The target is the ribonuclease VapC from Thermus, or possibly one domain of it. The binding site is a hydrophobic patch formed by neighboring helices, bordered by charged side chains and by loops with exposed backbone.

Target sequence: MTSLDTNVILAALDPKDALHPEAVGLLEACASHVLFLSPPVYAELRAGEGWPLLQAFLQAFAIRLRPEMPLQVWTLAGERFGLYARKRREGGLPRRILADFLIGAHAVYHGLRLATFDPAPYRTAFPELEVVP

The starting binder is a 66-residue minibinder with two helices: MSEEGRMSPHERFKREKERRLRAFAELFKELAREAGGDSPDDKEAREKYEALAEFIERIIPALRRQ

Predicted starting complex, target first:
Amino acid sequence: MTSLDTNVILAALDPKDALHPEAVGLLEACASHVLFLSPPVYAELRAGEGWPLLQAFLQAFAIRLRPEMPLQVWTLAGERFGLYARKRREGGLPRRILADFLIGAHAVYHGLRLATFDPAPYRTAFPELEVVP
Amino acid sequence: MSEEGRMSPHERFKREKERRLRAFAELFKELAREAGGDSPDDKEAREKYEALAEFIERIIPALRRQ
């Protein structure tokens, strides 16, 4: 069972995206898998243009919103964001927004692996999380 | 008992997903036909929709194999 980051979905829907072949390959490899999005990813998709096409894509690929974000998810996200921010003050780490840590914490809580083309914050802050490709 | 009642949950999921993927590919083919003019915007939209239909049609055999 796999949670999809925004960049995978957007790359799949844009044939001119440099990562489109990789997004297609990932969706081929997961064709029979149950696929999810987290609420932060859903919100990012709703903030962009072209929601009717995005909605049709989600329905066709059977990508389901997993809406449950209990306090444990928020707690984990906040704790890992704080640890990341302390490591960033030591140097060498880019600034990241809280939404990335909500996405990671949601995947951990629901026992999902995370598919993303920006794995660095997740590998740094969520060592228990399987990140693909 | 229907054929669907004898299929495993996994087989039912794959069959329904294939139906949805086929319908979605046809939507892009229709959008490509609707963008049938010769303007640069029409050509770009048509190429996008044709590429998306092709991508979705590649998913179907991958789904069947799994």

Everything said here about structures and outcomes comes from computed predictions, with nothing measured. Each mutant is compared with the template, meaning the best design so far, and the mutated residue always belongs to the binder.

## Mutant 1: Lys29Arg

Lys29, in the binder's first helix, has no consistent contact with the target. What happens when it becomes arginine?

Prediction: The mutant ranks about level with the template, which stays in place. Arg29 finds no steady partner either, so exchanging one positive side chain for another probably changes little that the target encounters.

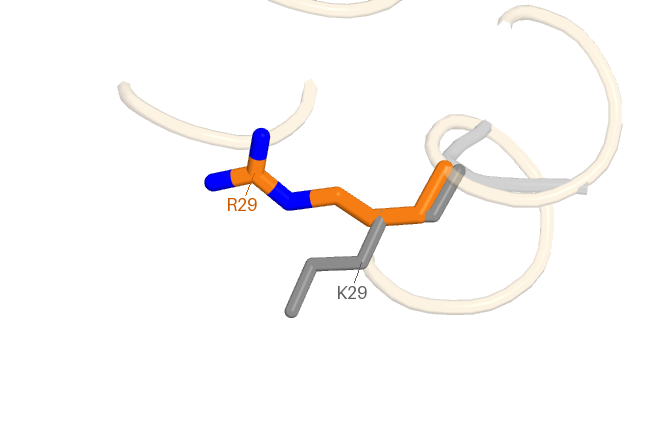
Lys29Arg, with the old side chain gray and the new one orange; target residues, blue in these close-ups, are too distant to be drawn here. Here and below, any dashes link polar atoms that lie close in one sampled model; a bond that most other predictions lack is treated as absent in the text.

## Mutant 2: Arg20Ile

Arg20, in the first helix, hydrogen-bonds to the backbone of target Gln59 and rests against target Ala60. How does isoleucine fare there?

Prediction: It underperforms in silico and is dropped. Ile20 still meets Ala60 but cannot form the hydrogen bond. Nearby contacts shift too: binder Lys17 loses its bond to the backbone of target Phe61, and binder Phe24 trades target Leu53 for Gln59. A branched, nonpolar side chain may suit this edge of the site less well than a polar one.

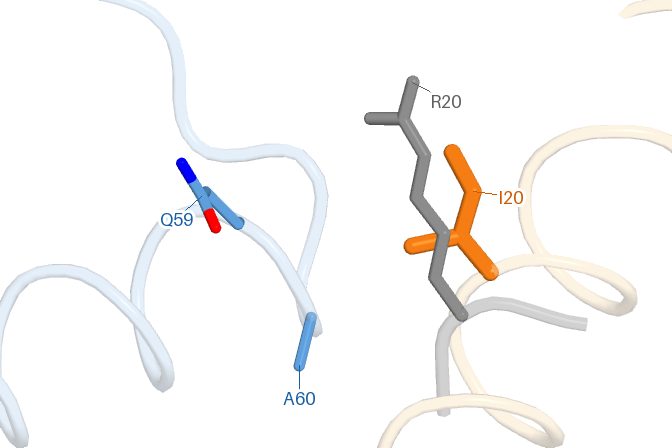
Arg20Ile beside target Gln59 and Ala60.

## Mutant 3: Lys17Val

Lys17 reaches from the first helix to hydrogen-bond with the backbone of target Ala31 and Phe61, and also lies against Phe61. What does valine do in its place?

Prediction: The mutant ranks far lower and is discarded. It has no reliable placement on the target, so its contacts cannot be described. Valine plausibly lacks both the reach and the charged tip needed to engage those backbone oxygens.

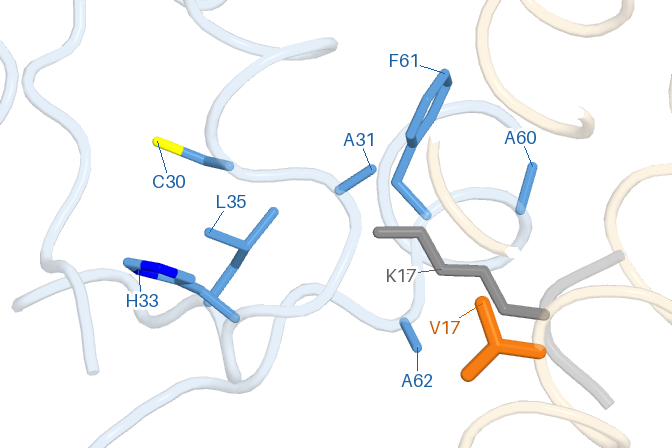
Lys17Val with target residues including Ala31, Ala60, Phe61 and Ala62.

## Mutant 4: Phe55Met

Phe55, in the second helix, sits among target Ala12, Val24, Leu27, Phe57 and Phe61. What follows from replacing it with methionine?

Prediction: Phe55Met outperforms the template in silico and is carried forward. Met55 keeps Ala12, Val24 and Phe61 while giving up Leu27 and Phe57. The first helix also adjusts, with binder Phe28 gaining target Ala56 and binder Lys17 losing its bond to target Phe61. A flexible hydrophobic chain may settle into this patch more comfortably than a rigid ring, even though it touches less of it.

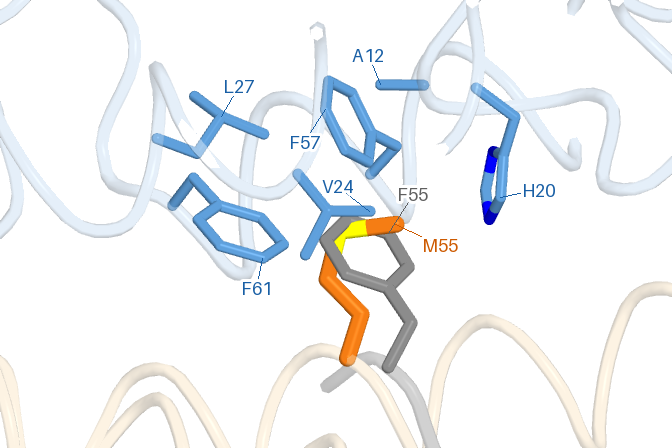
Phe55Met among target Ala12, His20, Val24, Leu27, Phe57 and Phe61.

## Mutant 5: Leu63Val

Near the end of the second helix, Leu63 lies against target Ala31 and Ser32. Does shortening it to valine matter?

Prediction: The design underperforms in silico by a wide margin, so leucine stays. Val63 reaches only Ala31. Farther away, binder Arg20 loses target Gln59 and Ala60, and binder Glu47 loses a salt bridge to target Lys16, although some hydrophobic contacts appear. Leucine's length may help seat the whole binder against this loop.

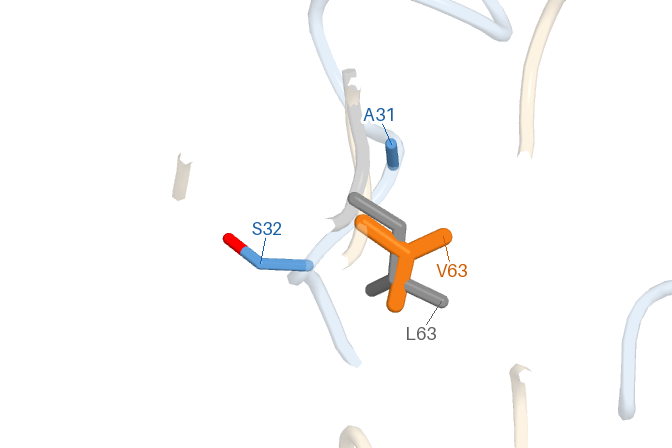
Leu63Val next to target Ala31 and Ser32.

## Mutant 6: Phe28Leu

In the current template, Phe28 of the first helix contacts target Ala56. How does the smaller leucine compare?

Prediction: It ranks higher, and the template becomes Phe28Leu+Phe55Met. Leu28 only grazes target Leu53, so its own contacts do not explain the gain. Among other shifts, binder Lys17 recovers its bond to the backbone of target Phe61, and binder Phe13 returns to target Ser32 and Ala62. Less bulk here may let the first helix sit more favorably.

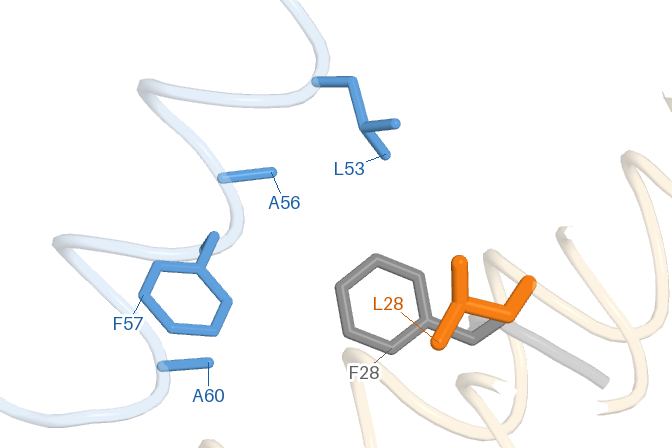
Phe28Leu with target Leu53, Ala56, Phe57 and Ala60.

## Mutant 7: Tyr49Phe

Tyr49, in the second helix, just brushes target Leu53. What is the effect of removing its hydroxyl group?

Prediction: The ranking hardly moves, and the template is retained. Phe49 brushes Leu53 in the same way, while binder Gln66 adds a hydrogen bond to the backbone of target Ala29. The hydroxyl appears to contribute little to the interface.

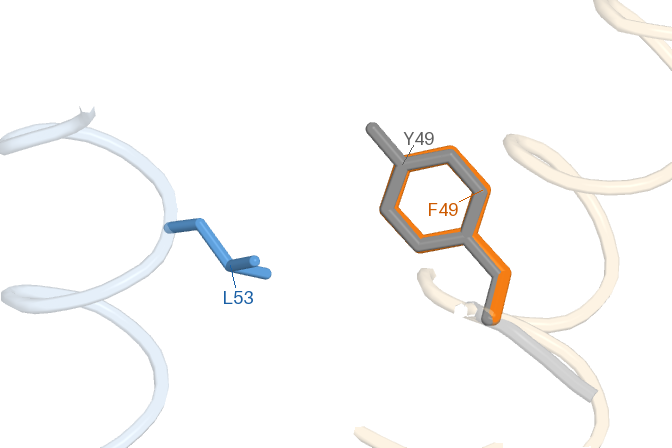
Tyr49Phe near target Leu53.

## Mutant 8: Ile59Glu

Ile59, in the second helix, nestles against target Leu27, Glu28 and Phe61. What if it becomes glutamate?

Prediction: This mutant ranks far below the template and is set aside. No trustworthy bound arrangement emerges. A likely reason is that glutamate brings a negative charge into hydrophobic surroundings, right beside the target's own negative Glu28.

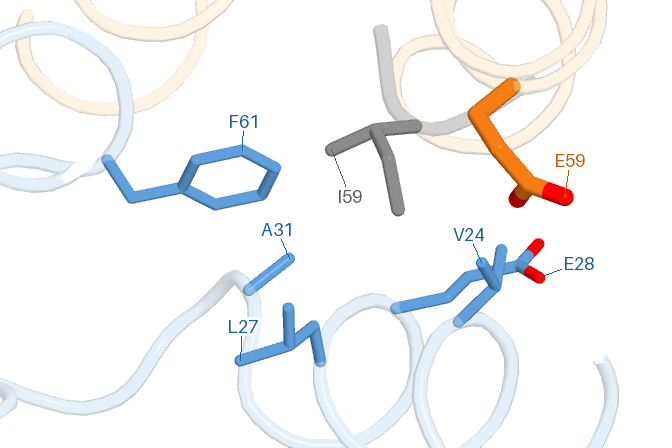
Ile59Glu with target Val24, Leu27, Glu28, Ala31 and Phe61.

## Mutant 9: Arg20Asn

Arg20 still bonds to the backbone of target Gln59 and touches target Ala60. How does a short, polar asparagine do here?

Prediction: It performs on a par with the template in silico, and arginine is kept. Asn20 retains Ala60 and loses the hydrogen bond, with no changes elsewhere. That bond therefore seems dispensable. The earlier isoleucine result may instead reflect shape or polarity, though it comes from a different template.

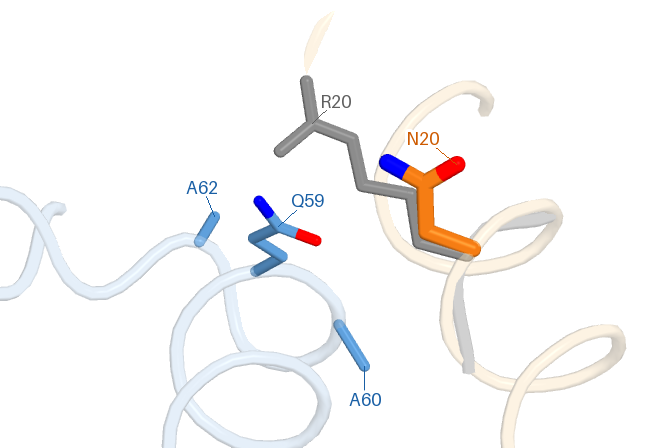
Arg20Asn beside target Gln59, Ala60 and Ala62.

## Mutant 10: Met1His

Met1 begins the binder's N-terminal loop and has no lasting contact with the target. Does histidine change anything?

Prediction: Mutant and template rank about equally, so the template stands. His1 likewise has no stable partner, which probably explains the tie. Binder Gln66 gains a bond to the backbone of target Ala29 without evident benefit.

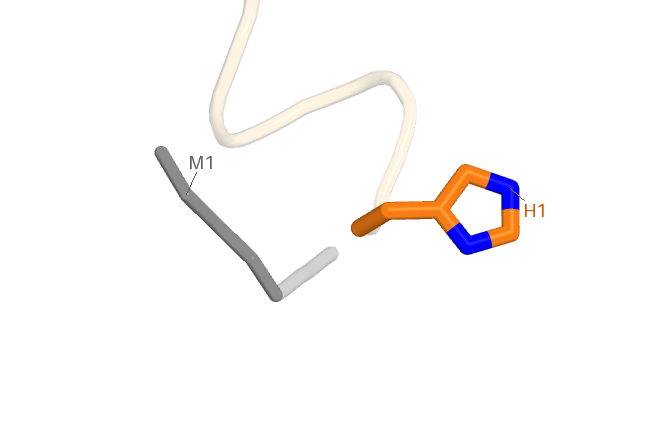
Met1His, with the old binder overlaid on the new pose and no target residue near enough to draw.

## Mutant 11: Glu44Asp

Glu44, in the second helix, forms a salt bridge with target Lys16. What comes of shortening it to aspartate?

Prediction: There is essentially no change in rank, and the mutation is not adopted. Asp44 makes the same salt bridge. The target's flexible lysine can presumably accommodate either length of acidic side chain.

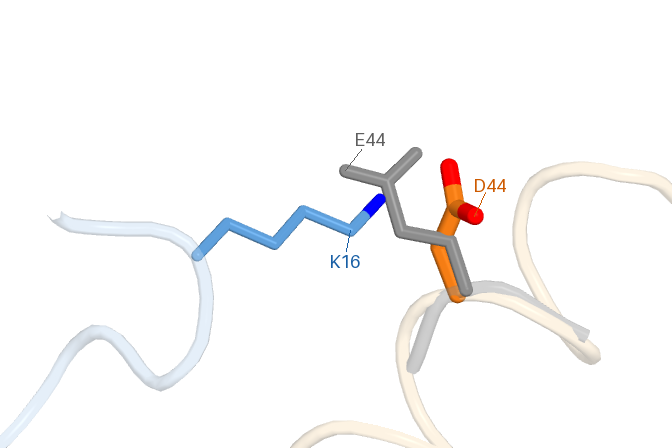
Glu44Asp with target Lys16.

## Mutant 12: Gln66Tyr

The C-terminal Gln66 hydrogen-bonds to the backbone of target Glu28, Ala31 and Ser32 and to the Ser32 side chain, while resting on Ala31 and Ser32. How does tyrosine compare?

Prediction: It ranks lower, and glutamine remains. Tyr66 only skims target Glu28, Ala29 and Ser32, and binder Leu63 loses Ser32. New contacts, from binder Arg65 to target Glu28 and binder His10 to target Ser32, apparently fail to compensate. Glutamine's amide, which both donates and accepts hydrogen bonds, seems better matched to this exposed backbone than a bulky ring.

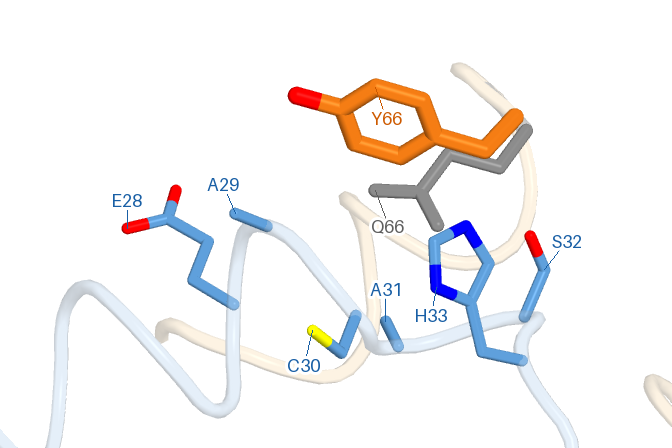
Gln66Tyr along target residues Glu28 through His33.

## Mutant 13: Lys17His

Lys17 links the backbone of target Ala31 and Phe61 and leans on Phe61. What happens with histidine, which can also donate hydrogen bonds?

Prediction: The mutant strongly underperforms in silico and is rejected. His17 still touches Phe61 and bonds to the backbone of target Ala31, but bonds to target Ala60 in place of Phe61. These similar contacts hardly explain so large a drop. Lysine's length and positive charge may be what counts, since histidine is shorter and mostly neutral.

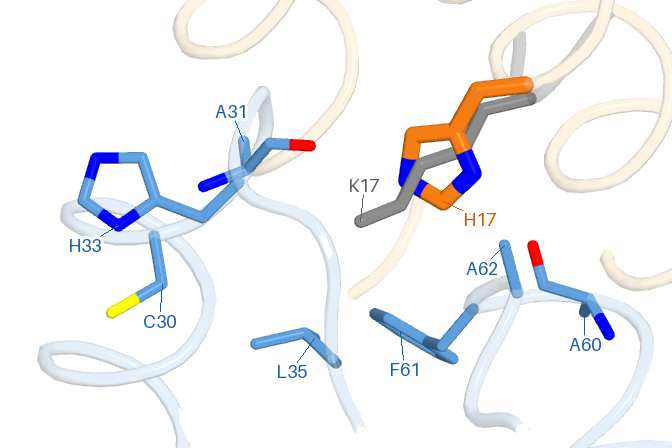
Lys17His with target residues including Ala31, Ala60 and Phe61.

## Mutant 14: Ile59Trp

Ile59 contacts target Leu27, Glu28 and Phe61. What does the much larger tryptophan bring?

Prediction: The design ranks much lower, leaving the template unchanged. Trp59 keeps those partners, adds target Val24 and hydrogen-bonds to its backbone, so the contacts alone do not account for the result. Taken with Ile59Glu, it suggests a space suited to a medium-sized hydrophobic residue, which tryptophan may crowd.

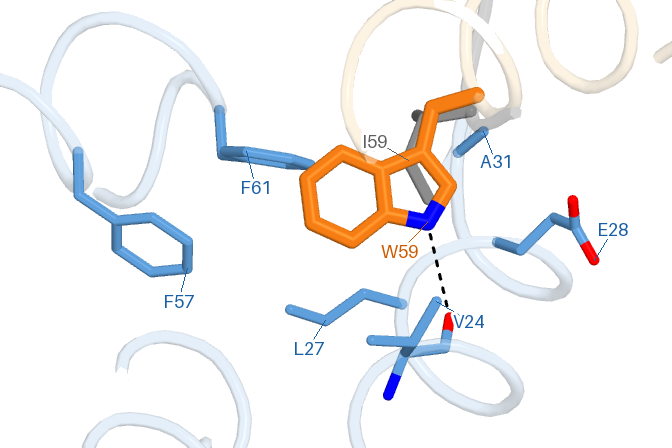
Ile59Trp among target Val24, Leu27, Glu28, Ala31, Phe57 and Phe61.

## Mutant 15: Ile56Phe

Ile56, in the second helix, sits against target Phe61. How does an aromatic ring fare in this spot?

Prediction: Ile56Phe falls far below the template in the ranking and is not kept. Phe56 touches target Phe57 as well as Phe61, and no lost contact explains the decline. The ring may be too bulky to fit between the binder's helices and the target's aromatic residues without strain.

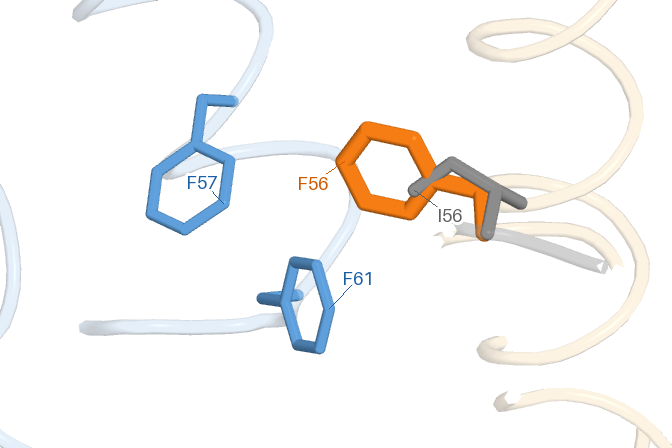
Ile56Phe beside target Phe57 and Phe61.

## Mutant 16: Leu63Asp

Leu63 covers target Ala31 and Ser32. What results from putting aspartate there?

Prediction: It underperforms heavily in silico, and leucine is retained. Asp63 has no persistent target contact. Binder Phe13 also loses target Ser32 and His33, and binder Lys14 loses Ser32. As with valine, a shorter side chain seems unable to support this loop, and aspartate's charge probably favors water over the interface.

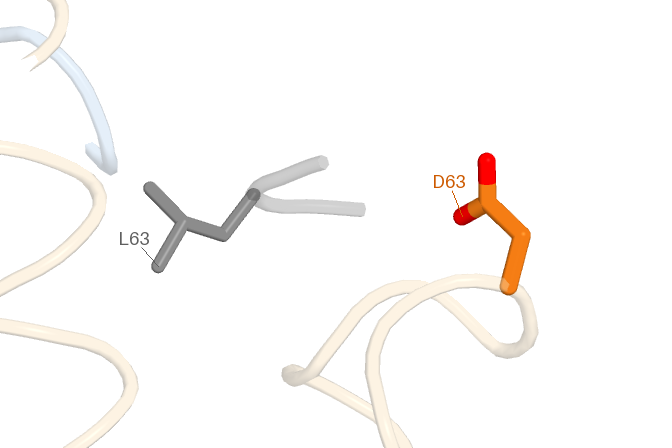
Leu63Asp, with the old binder superimposed on the new pose and no target residue close enough to show.

## Mutant 17: Lys14Ser

Lys14, in the first helix, lies alongside target Ser32. What does trimming it to serine do?

Prediction: The mutant ranks lower and is passed over. Ser14 makes only glancing contact with target Ser32, and other contacts are unchanged. Lysine's long chain may provide useful cover for the loop, and serine is also generally less favorable in a helix.

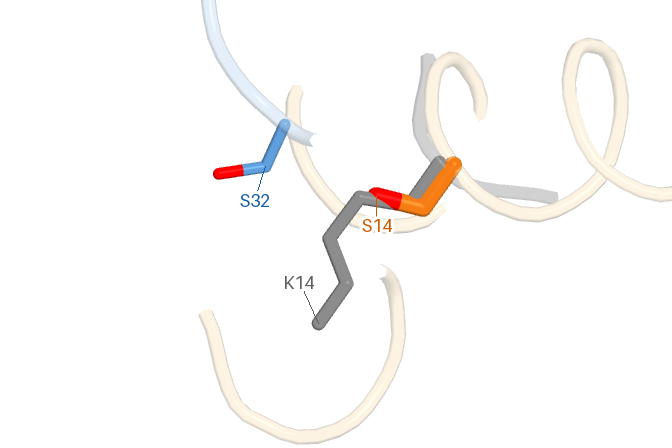
Lys14Ser near target Ser32.

## Mutant 18: Phe24His

Phe24 projects from the first helix onto target Leu53, Ala56, Phe57 and Ala60. How does histidine's smaller, polar ring compare?

Prediction: It underperforms in silico, so phenylalanine stays. His24 touches target Gln59 and Ala60, leaving the rest of that hydrophobic surface. The salt bridge between binder Glu44 and target Lys16 also disappears. This face of the target helix probably prefers a large nonpolar partner.

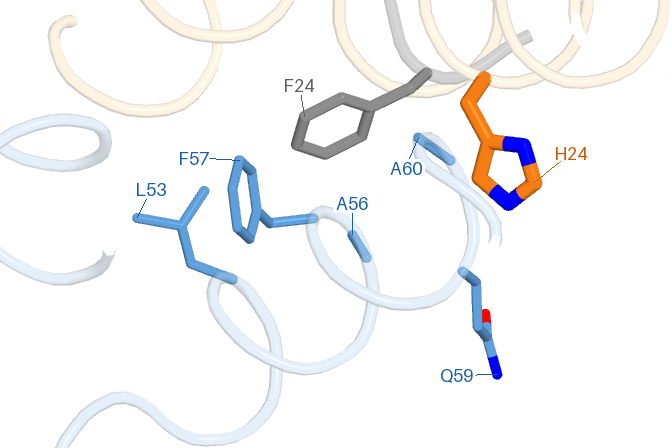
Phe24His with target Leu53, Ala56, Phe57, Gln59 and Ala60.

## Mutant 19: Lys17Val

In the Phe28Leu+Phe55Met template, Lys17 bonds to the backbone of target Ala31 and Phe61 and touches Phe61, as it does in the starting design. How does valine fare in this setting?

Prediction: It ranks lower and is not adopted, though the drop is smaller than on the starting design. Val17 makes only faint contact with target Ala31, Ala60 and Ala62, and binder Gln66 loses its bond to Ala31. This again suggests that the position needs a long, positively charged hydrogen-bond donor.

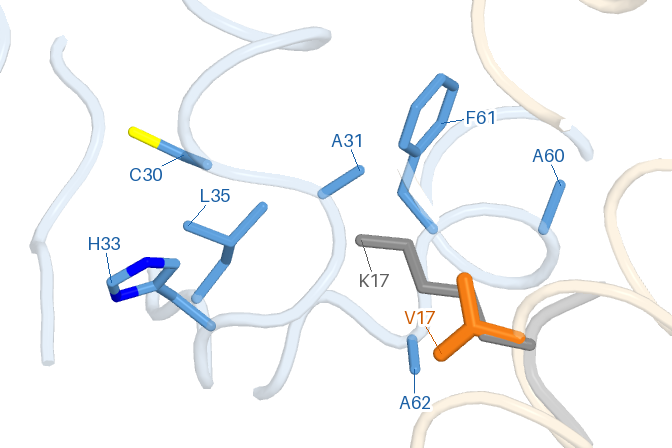
Lys17Val among target residues including Ala31, Ala60, Phe61 and Ala62.

## The final design

The best design overall is Phe28Leu+Phe55Met. It ranks far higher than the starting binder, and its interface is predicted with confidence.

Final sequence: MSEEGRMSPHERFKREKERRLRAFAELLKELAREAGGDSPDDKEAREKYEALAEMIERIIPALRRQ

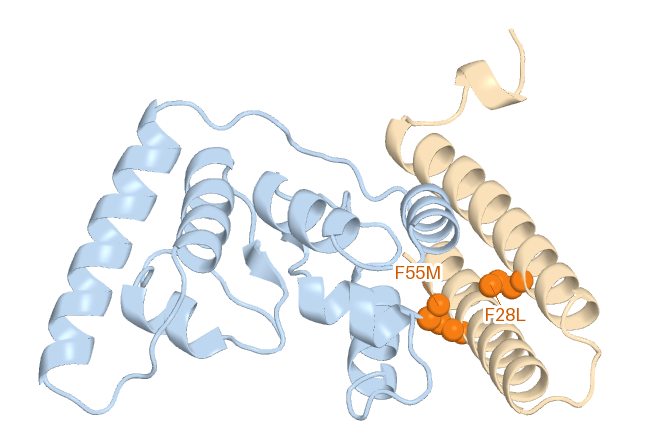
The final complex, with the target pale blue, the binder pale orange and the Phe28Leu+Phe55Met side chains as orange spheres.

## What does this target want from a binder?

The predictions favor a hydrophobic center with carefully sized side chains. Binder Leu21, Met55, Ile56 and Ile59 gather around target Phe61, while binder Phe24 covers the adjoining helix face. Leucine at binder position 28 and methionine at 55 are preferred to phenylalanine, and isoleucine is favored at 56 and 59.

Around target Ala31 and Ser32, the predictions favor reach and backbone hydrogen bonding. The binder does best with lysine at 17 and glutamine at 66 to make those bonds, supported by leucine at 63 and lysine at 14. Binder positions 1, 29, 44 and 49 tolerate the substitutions tried, and position 20 accepts a smaller polar residue.

In the binder, the predictions argue against bulky rings at 56, 59 and 66, negative charge at 59 and 63, shorter side chains at 14, 17 and 63, isoleucine at 20 and a polar ring at 24. Added contacts alone are a poor guide to predicted binding at this site, where size and chemical fit appear to matter more.